Client: An arginine sits at the end of a loop of serines, glutamine and glycine on my target, UPF0250 protein RI539_04200 from Spiribacter sp. What does this site want from a minibinder?

Target sequence: MDQLNAHESGLTFPCDYPVKAMGRDNGELAETVWAIVTRHAPETPAHQLRTNQSSQGRYLSVTVTISAQSRDQLDAIYADLQSHQAVLATL

Starting binder: QEEVKELILFILGEEISDEVLPFIARQIGKLSPEQLEKLKEEIRENFKNNIRVEKVIEAIDRVLEKAQ

Predicted structure:
């Protein structure tokens, strides 16, 4: 909800939406984010998982691009991401 | 301290919304004035000036002003 700011208030569903979360690179963050996102978007292909690492390797951003079906779906994904201890921030 | 700077620089390199700015501000608050001055230099060296970079620089300057 509050991660979907004014720029995204005009979304027309379904749409491709890059769900992005960041945390320490503990070797499990990508799997954690994937599990959260695909719980809500189970048809998402595995190749939509992308990662990016910080300059010294301490942090990882994980992007899972989904076909978002509704604002309620996106809000649920972000609430679950934001509640998980491994996720420092959603981007 | 180096971890906090790495985190801020990493976030700035991502495509982000304004919703993450409060998180960035909290991280800025963990740094000393000396570290904040160096962070400003690194931001200017590594990122094009835009609204999001400007807001982060302004947040740094606010913390530096309060430290006087």
């Amino acid at each position: 909800m509050d991660q979907l700011n004014a720029h995204e208030s005009g979304l027309t569903f379904p749409c491709d939406y890059p769900v992005k979360a960041m945390g320490r690179d503990n070797g499990e963050l990508a799997e954690t984010v994937w599990a959260i996102v695909t719980r809500h978007a189970p048809e998402t292909p595995a190749h939509q998982l992308r990662t990016n690492q910080s300059s010294q390797g301490r942090y990882l951003s994980v992007t899972v691009t989904i076909s978002a079906q509704s604002r309620d779906q996106l809000d649920a994904i972000y609430a679950d991401l934001q509640s998980h201890q491994a996720v420092l921030a959603t981007l | 301290q180096e971890e906090v700077k790495e985190l801020i620089l990493f976030i700035l390199g991502e495509e982000i919304s304004d919703e993450v700015l409060p998180f960035i501000a909290r991280q800025i608050g963990k740094l000393s004035p000396e570290q904040l001055e160096k962070l400003k230099e690194e931001i200017r060296e590594n990122f094009k000036n835009n609204i999001r970079v400007e807001k982060v620089i302004e947040a740094i300057d606010r913390v530096l002003e309060k430290a006087q």

Consultant: Every structure and binding effect here, however plausible, is computed rather than measured. Each candidate is compared with the parent sequence, the best design so far.

Client: What does Glu3 to Pro do, early in the binder's first helix?

Consultant: It ranks better and is kept. Salt bridges to target Arg24 and Arg58 disappear, but packing against Arg58 and a backbone hydrogen bond to target Tyr59 remain. Proline often suits a helix's first turn, which may explain the gain.

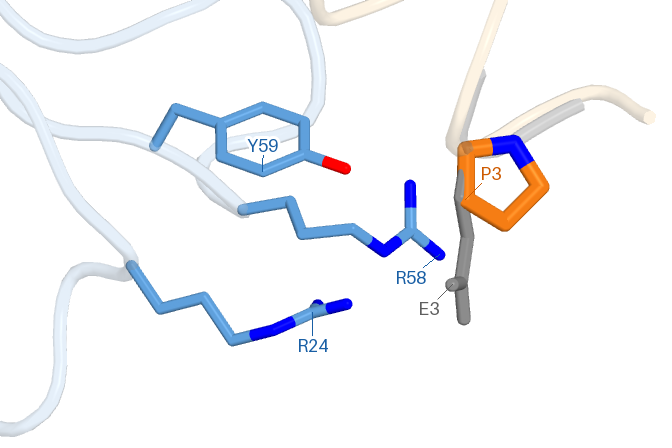
Glu3 to Pro, old side chain gray and new orange, with target Arg24, Arg58 and Tyr59 in blue. These views use one predicted model apiece and draw its polar contacts as dashes; only those that persist from model to model count as bonds in the text.

Client: And Glu6 to Leu, one turn along?

Consultant: It ranks far worse. Glutamate pairs with target Arg58 and hydrogen-bonds to the target's Ser54 and the backbone of Gln56, Gly57 and Arg58. Leucine can make none of those bonds, probably why the binder cannot be placed reliably.

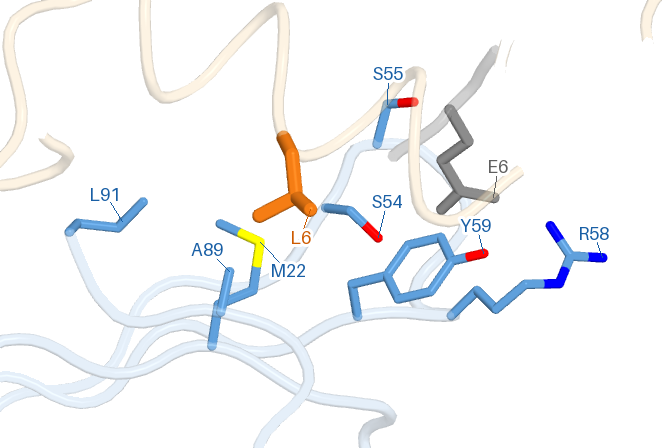
Glu6 to Leu, overlaid on the earlier pose, with target Ser54, Arg58 and Tyr59.

Client: Val4 to Ser, with Phe23 to Met in the second helix?

Consultant: That pair ranks far worse. Phenylalanine rests against target Leu88 and Ala89, which methionine only grazes, and serine loses valine's faint contact with target Tyr59. Poorer hydrophobic packing is plausible, but either substitution could be responsible.

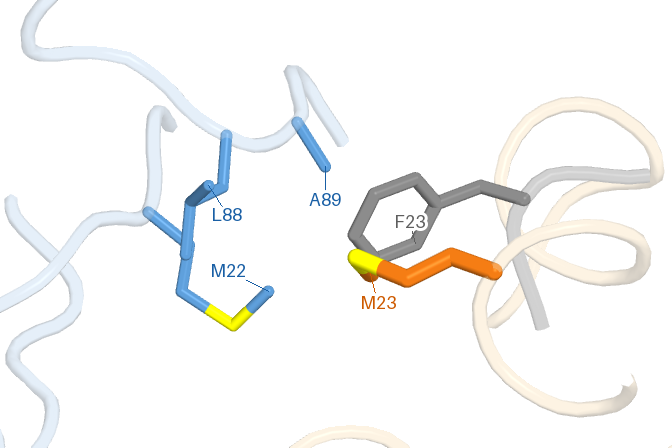
Phe23 to Met beside target Met22, Leu88 and Ala89.

Client: What about Phe10 to Ser, Glu15 to Tyr and Glu19 to Phe, spanning the first two helices?

Consultant: Far worse, with no dependable placement. The Phe10 ring covers target Met22, Asn52 to Ser54, and Tyr59 to Ser61. Serine is probably too small for that surface, though the other substitutions may contribute.

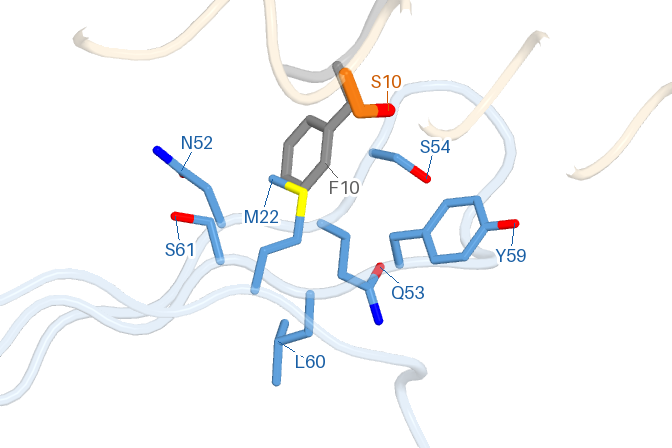
Phe10 to Ser with target Met22, Asn52, Tyr59 and Ser61.

Client: Ile8 to Val in the first helix, and Glu19 to Arg in the second?

Consultant: This ranks better, and both carry forward. Glu19 sits near the like charge of target Glu8, whereas arginine hydrogen-bonds to the backbone of target Ala6 and Leu91. Position 8 has no lasting contact either way, so the charge reversal seems the likelier cause.

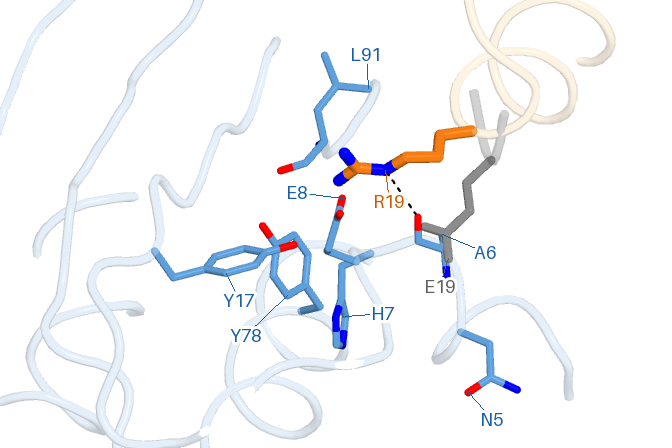
Glu19 to Arg among target Ala6, Glu8 and Leu91.

Client: Gln1 to Asn at the tip, Glu6 to Gln, and Arg26 to Lys in the second helix?

Consultant: Together they rank far worse. Positions 1 and 26 make no stable target contact, while Gln6 merely leans on target Gln56. Losing glutamate's polar network is the main suspect.

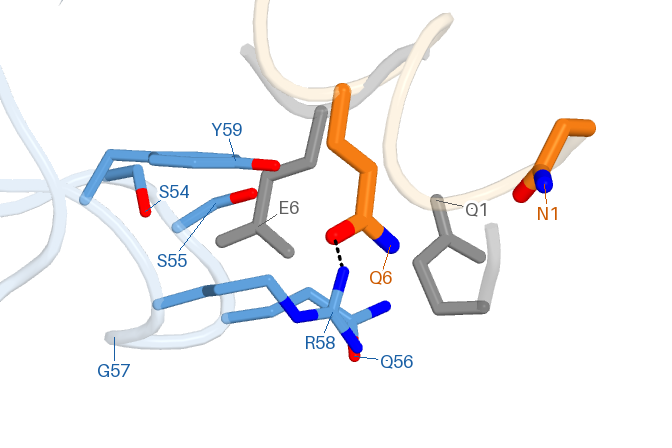
Glu6 to Gln and Gln1 to Asn with target Ser54 through Tyr59.

Client: Leu7 to Ala in the first helix, plus Ser17 to Thr in the following loop?

Consultant: That candidate ranks worse. Alanine still meets target Tyr59 but no longer reaches target Leu88, suggesting that leucine's length helps. Neither residue at 17 engages the target steadily.

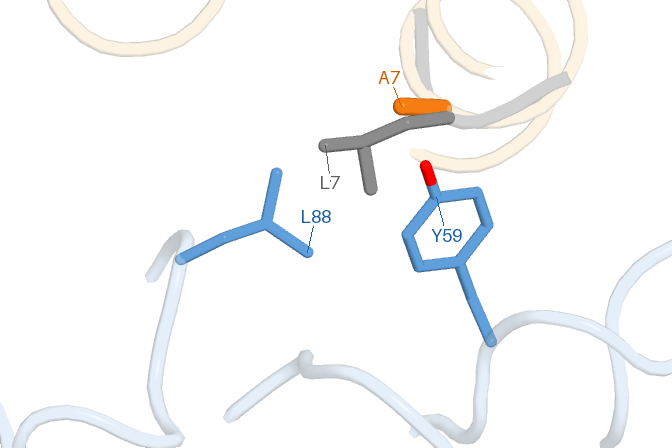
Leu7 to Ala with target Tyr59 and Leu88.

Client: Glu42 to Leu, Asn50 to Thr and Lys66 to Arg, from the third helix to the fourth?

Consultant: They rank worse. None holds a target contact before or after. Binder Leu7 and Ile11 lose target Leu88 and Ala89, but the contacts don't explain why.

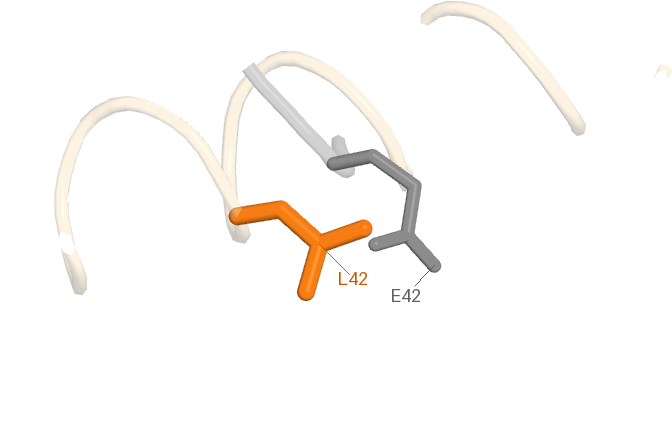
Glu42 to Leu, with no target residue near enough to draw.

Client: Arg19 to Glu, Phe23 to Tyr and Arg26 to Glu, all in the second helix?

Consultant: The result ranks far worse, and the binder shifts. Arginine's bonds to target Ala6 and Leu91 vanish, and the ring at 23 moves from target Ala89 and Thr90 to Leu88. Added negative charge or the new hydroxyl could be responsible.

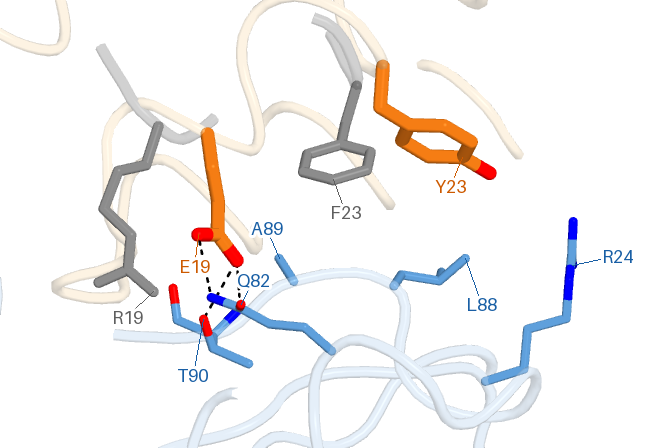
Arg19 to Glu and Phe23 to Tyr, old binder overlaid on the new pose, with target Leu88, Ala89 and Thr90.

Client: How do Pro3 to Glu, Phe10 to His and Arg19 to Glu fare?

Consultant: They rank worse. Glu3 regains its salt bridges and histidine hydrogen-bonds to target Asn52 and Ser61, but the binder moves, losing Arg19's bonds and the ring's packing against target Tyr59 and Leu60. The new polar contacts apparently don't compensate.

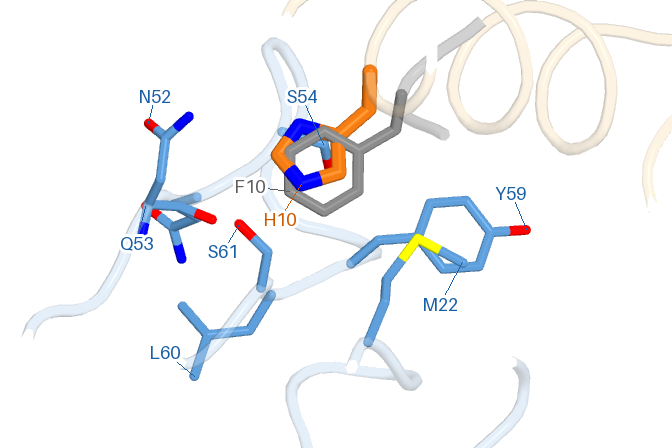
Phe10 to His with target Asn52, Tyr59, Leu60 and Ser61.

Client: Val4 to Ile alone, in the first helix?

Consultant: It ranks about the same, so valine stays. Both only brush target Tyr59, and the extra carbon seems to add nothing.

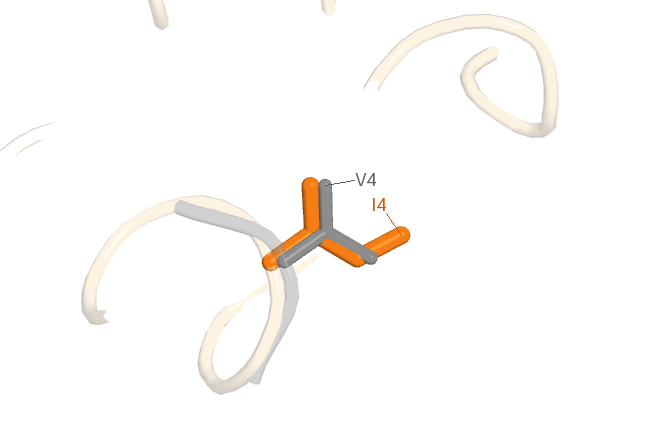
Val4 to Ile, with no target residue within drawing range.

Client: Leu7 to Gln and Glu14 to Tyr in that helix, with Arg19 to Val?

Consultant: This ranks far worse, and no trustworthy arrangement emerges. It removes a hydrophobic side chain, Glu14's salt bridge with target Lys20, and the hydrogen-bonding arginine at once, so the losses can't be separated.

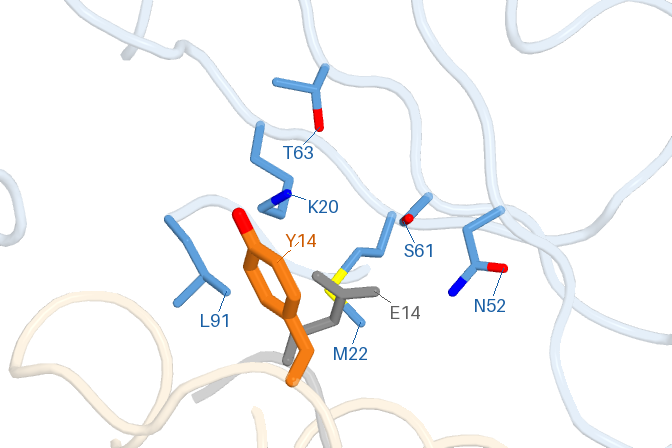
Glu14 to Tyr, overlaid on the earlier pose, with target Lys20, Met22 and Ser61.

Client: Val20 to Ala, in the second helix?

Consultant: It ranks worse. Alanine settles against target Leu91, which valine only skims, but binder Leu7, Ile11 and Glu14 lose target Leu88, Ala89 and Met22 respectively. Valine's bulk may support the surrounding packing.

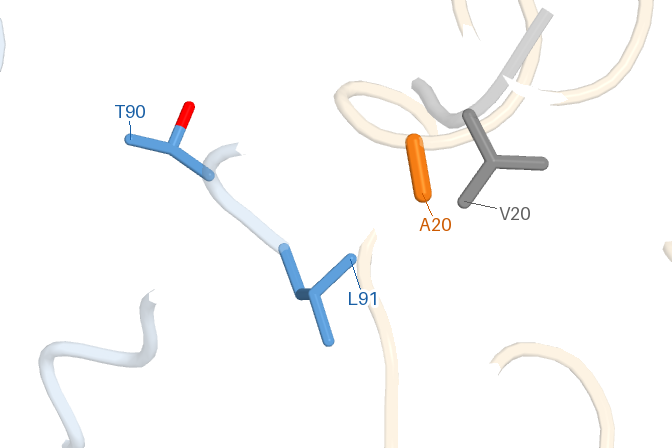
Val20 to Ala beside target Thr90 and Leu91.

Client: What happens with Glu6 to Gln by itself?

Consultant: It ranks far worse. Glutamine hydrogen-bonds to target Arg58, but the salt bridge and the bonds to target Ser54 and the loop backbone are gone. With size nearly unchanged, this points to the carboxylate: a negative charge and two acceptor oxygens suit a loop offering backbone NH groups beside an arginine.

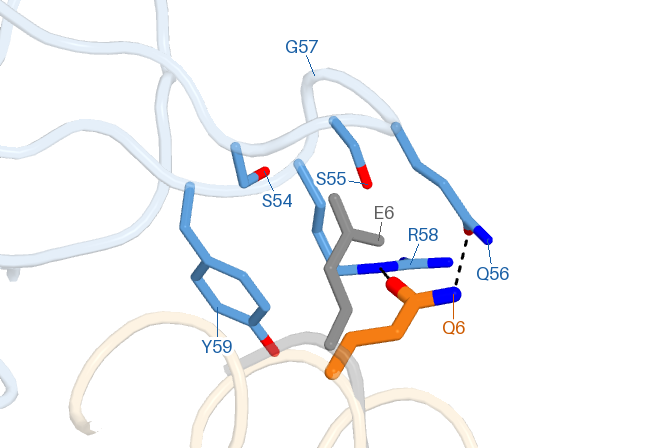
Glu6 to Gln with target Ser54, Gln56, Gly57 and Arg58.

Client: And Ile11 to Leu, in the first helix?

Consultant: Worse than the parent sequence. Leucine keeps target Met22 but loses target Ala89, and binder Arg19 lets go of target Leu91. The two residues are isomers, so the branching probably matters.

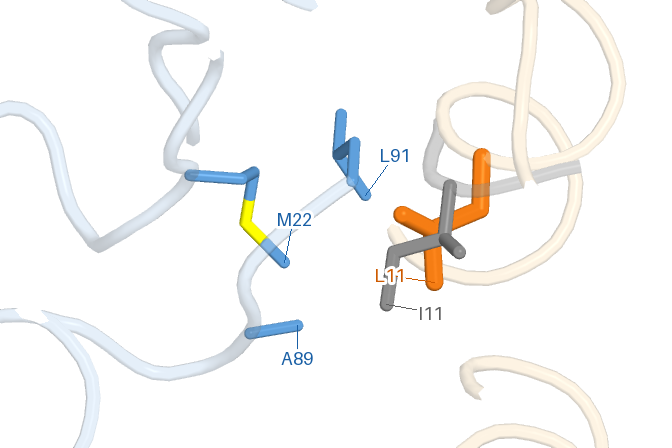
Ile11 to Leu with target Met22, Ala89 and Leu91.

Client: Lys5 to Ile in the first helix, with Glu15 to Gly and Ser17 to Thr in the loop?

Consultant: This ranks better and becomes the parent sequence. Position 5 stays uninvolved, Glu15's packing on target Leu91 dwindles to a light touch, and Thr17 just reaches that residue. Binder Glu14 gains a hydrogen bond to target Asn52, and binder Arg19 one to target Tyr17 while losing its bond to Leu91. The loop may be seating its neighbours differently, but no single substitution earns the credit.

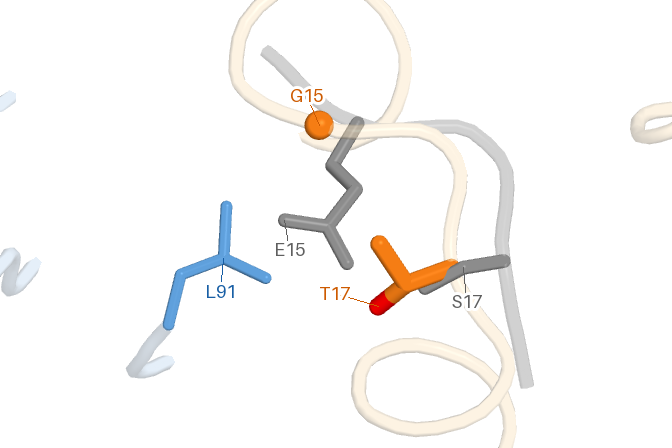
Glu15 to Gly and Ser17 to Thr near target Leu91.

Client: Pro3 to Thr, Glu6 to Ser and Phe23 to Leu?

Consultant: They rank far worse, leaving the binder's position uncertain. Short, neutral serine probably cannot reproduce Glu6's network, though losing proline, or the ring against target Leu4 and Ala89, may also hurt.

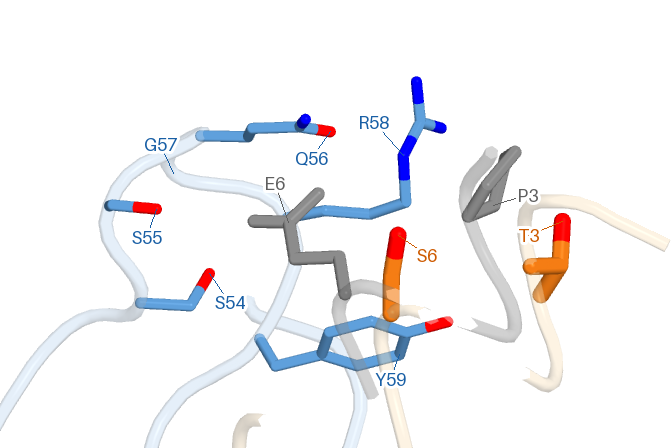
Glu6 to Ser and Pro3 to Thr with target Ser54 through Tyr59.

Client: Lys48 to Pro in a loop, and Ala59 to Ile in the fourth helix?

Consultant: The ranking is essentially unchanged, and neither is kept. Neither position holds onto the target, and contacts gained and lost elsewhere seem to balance.

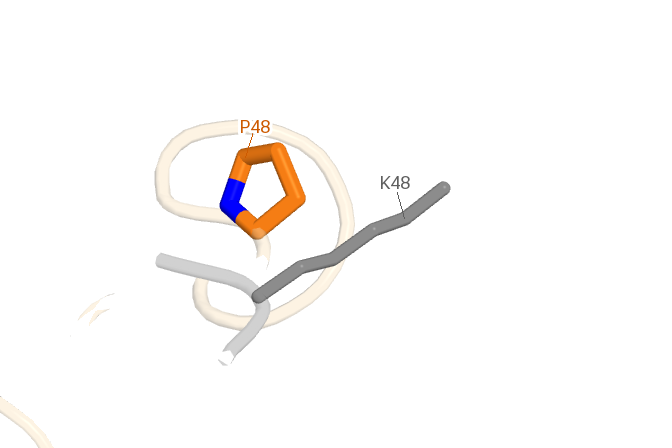
Lys48 to Pro, with no target residue close enough to show.

Client: Phe10 to His and Arg19 to Glu, with Gln35 to Arg in the third helix?

Consultant: That combination ranks worse. Histidine adds hydrogen bonds but loses target Leu60. Glu19 gives up target Ala6, His7 and Tyr17 and sits near target Glu8, where repulsion is likely. Position 35 makes no lasting contact, so the other two are the likelier causes.

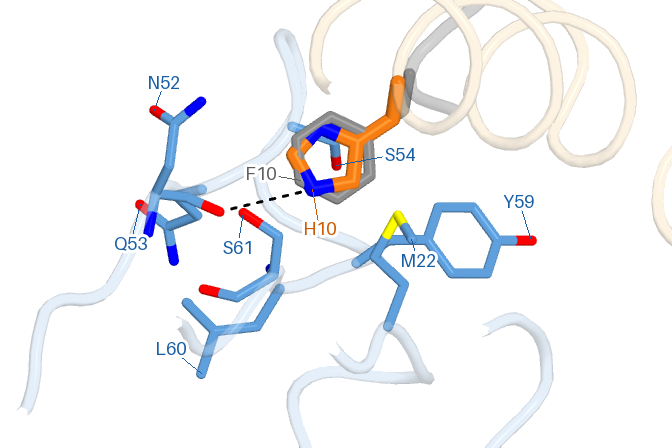
Phe10 to His among target Asn52, Gln53, Tyr59 and Ser61.

Client: Which design comes out best overall?

Consultant: The one carrying Glu3 to Pro, Lys5 to Ile, Ile8 to Val, Glu15 to Gly, Ser17 to Thr and Glu19 to Arg. It ranks far better than the start, with a confidently predicted interface.

Final binder: QEPVIELVLFILGEGITDRVLPFIARQIGKLSPEQLEKLKEEIRENFKNNIRVEKVIEAIDRVLEKAQ

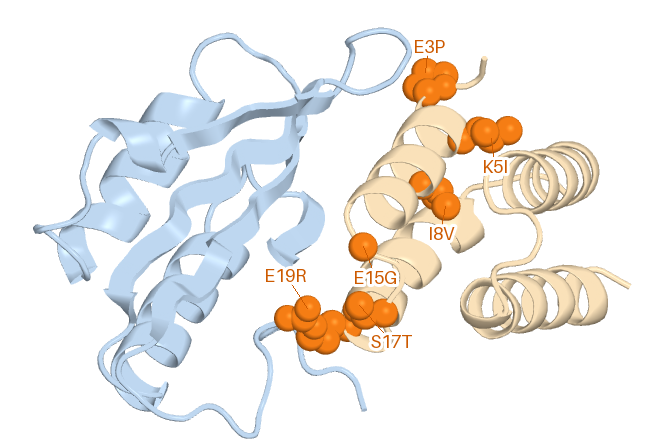
The final complex, target pale blue and binder pale orange, with side chains that differ from the start as orange spheres.

Client: So what does this target want?

Consultant: Most clearly, the predictions favor glutamate at binder position 6, facing the target's Ser54 to Arg58 loop. Single substitutions also support rigid Pro3 and branched, hydrophobic Ile11 and Val20. With less certainty, since they change only in groups, the predictions favor binder Leu7 against target Tyr59 and Leu88, Phe10 across the target's strands, Phe23 against target Leu4 and Ala89, Glu14 paired with target Lys20, and Arg19 reaching target Ala6 and Tyr17. They disfavor a neutral residue at 6, a negative charge at 19, and smaller or more polar replacements at the hydrophobic contacts.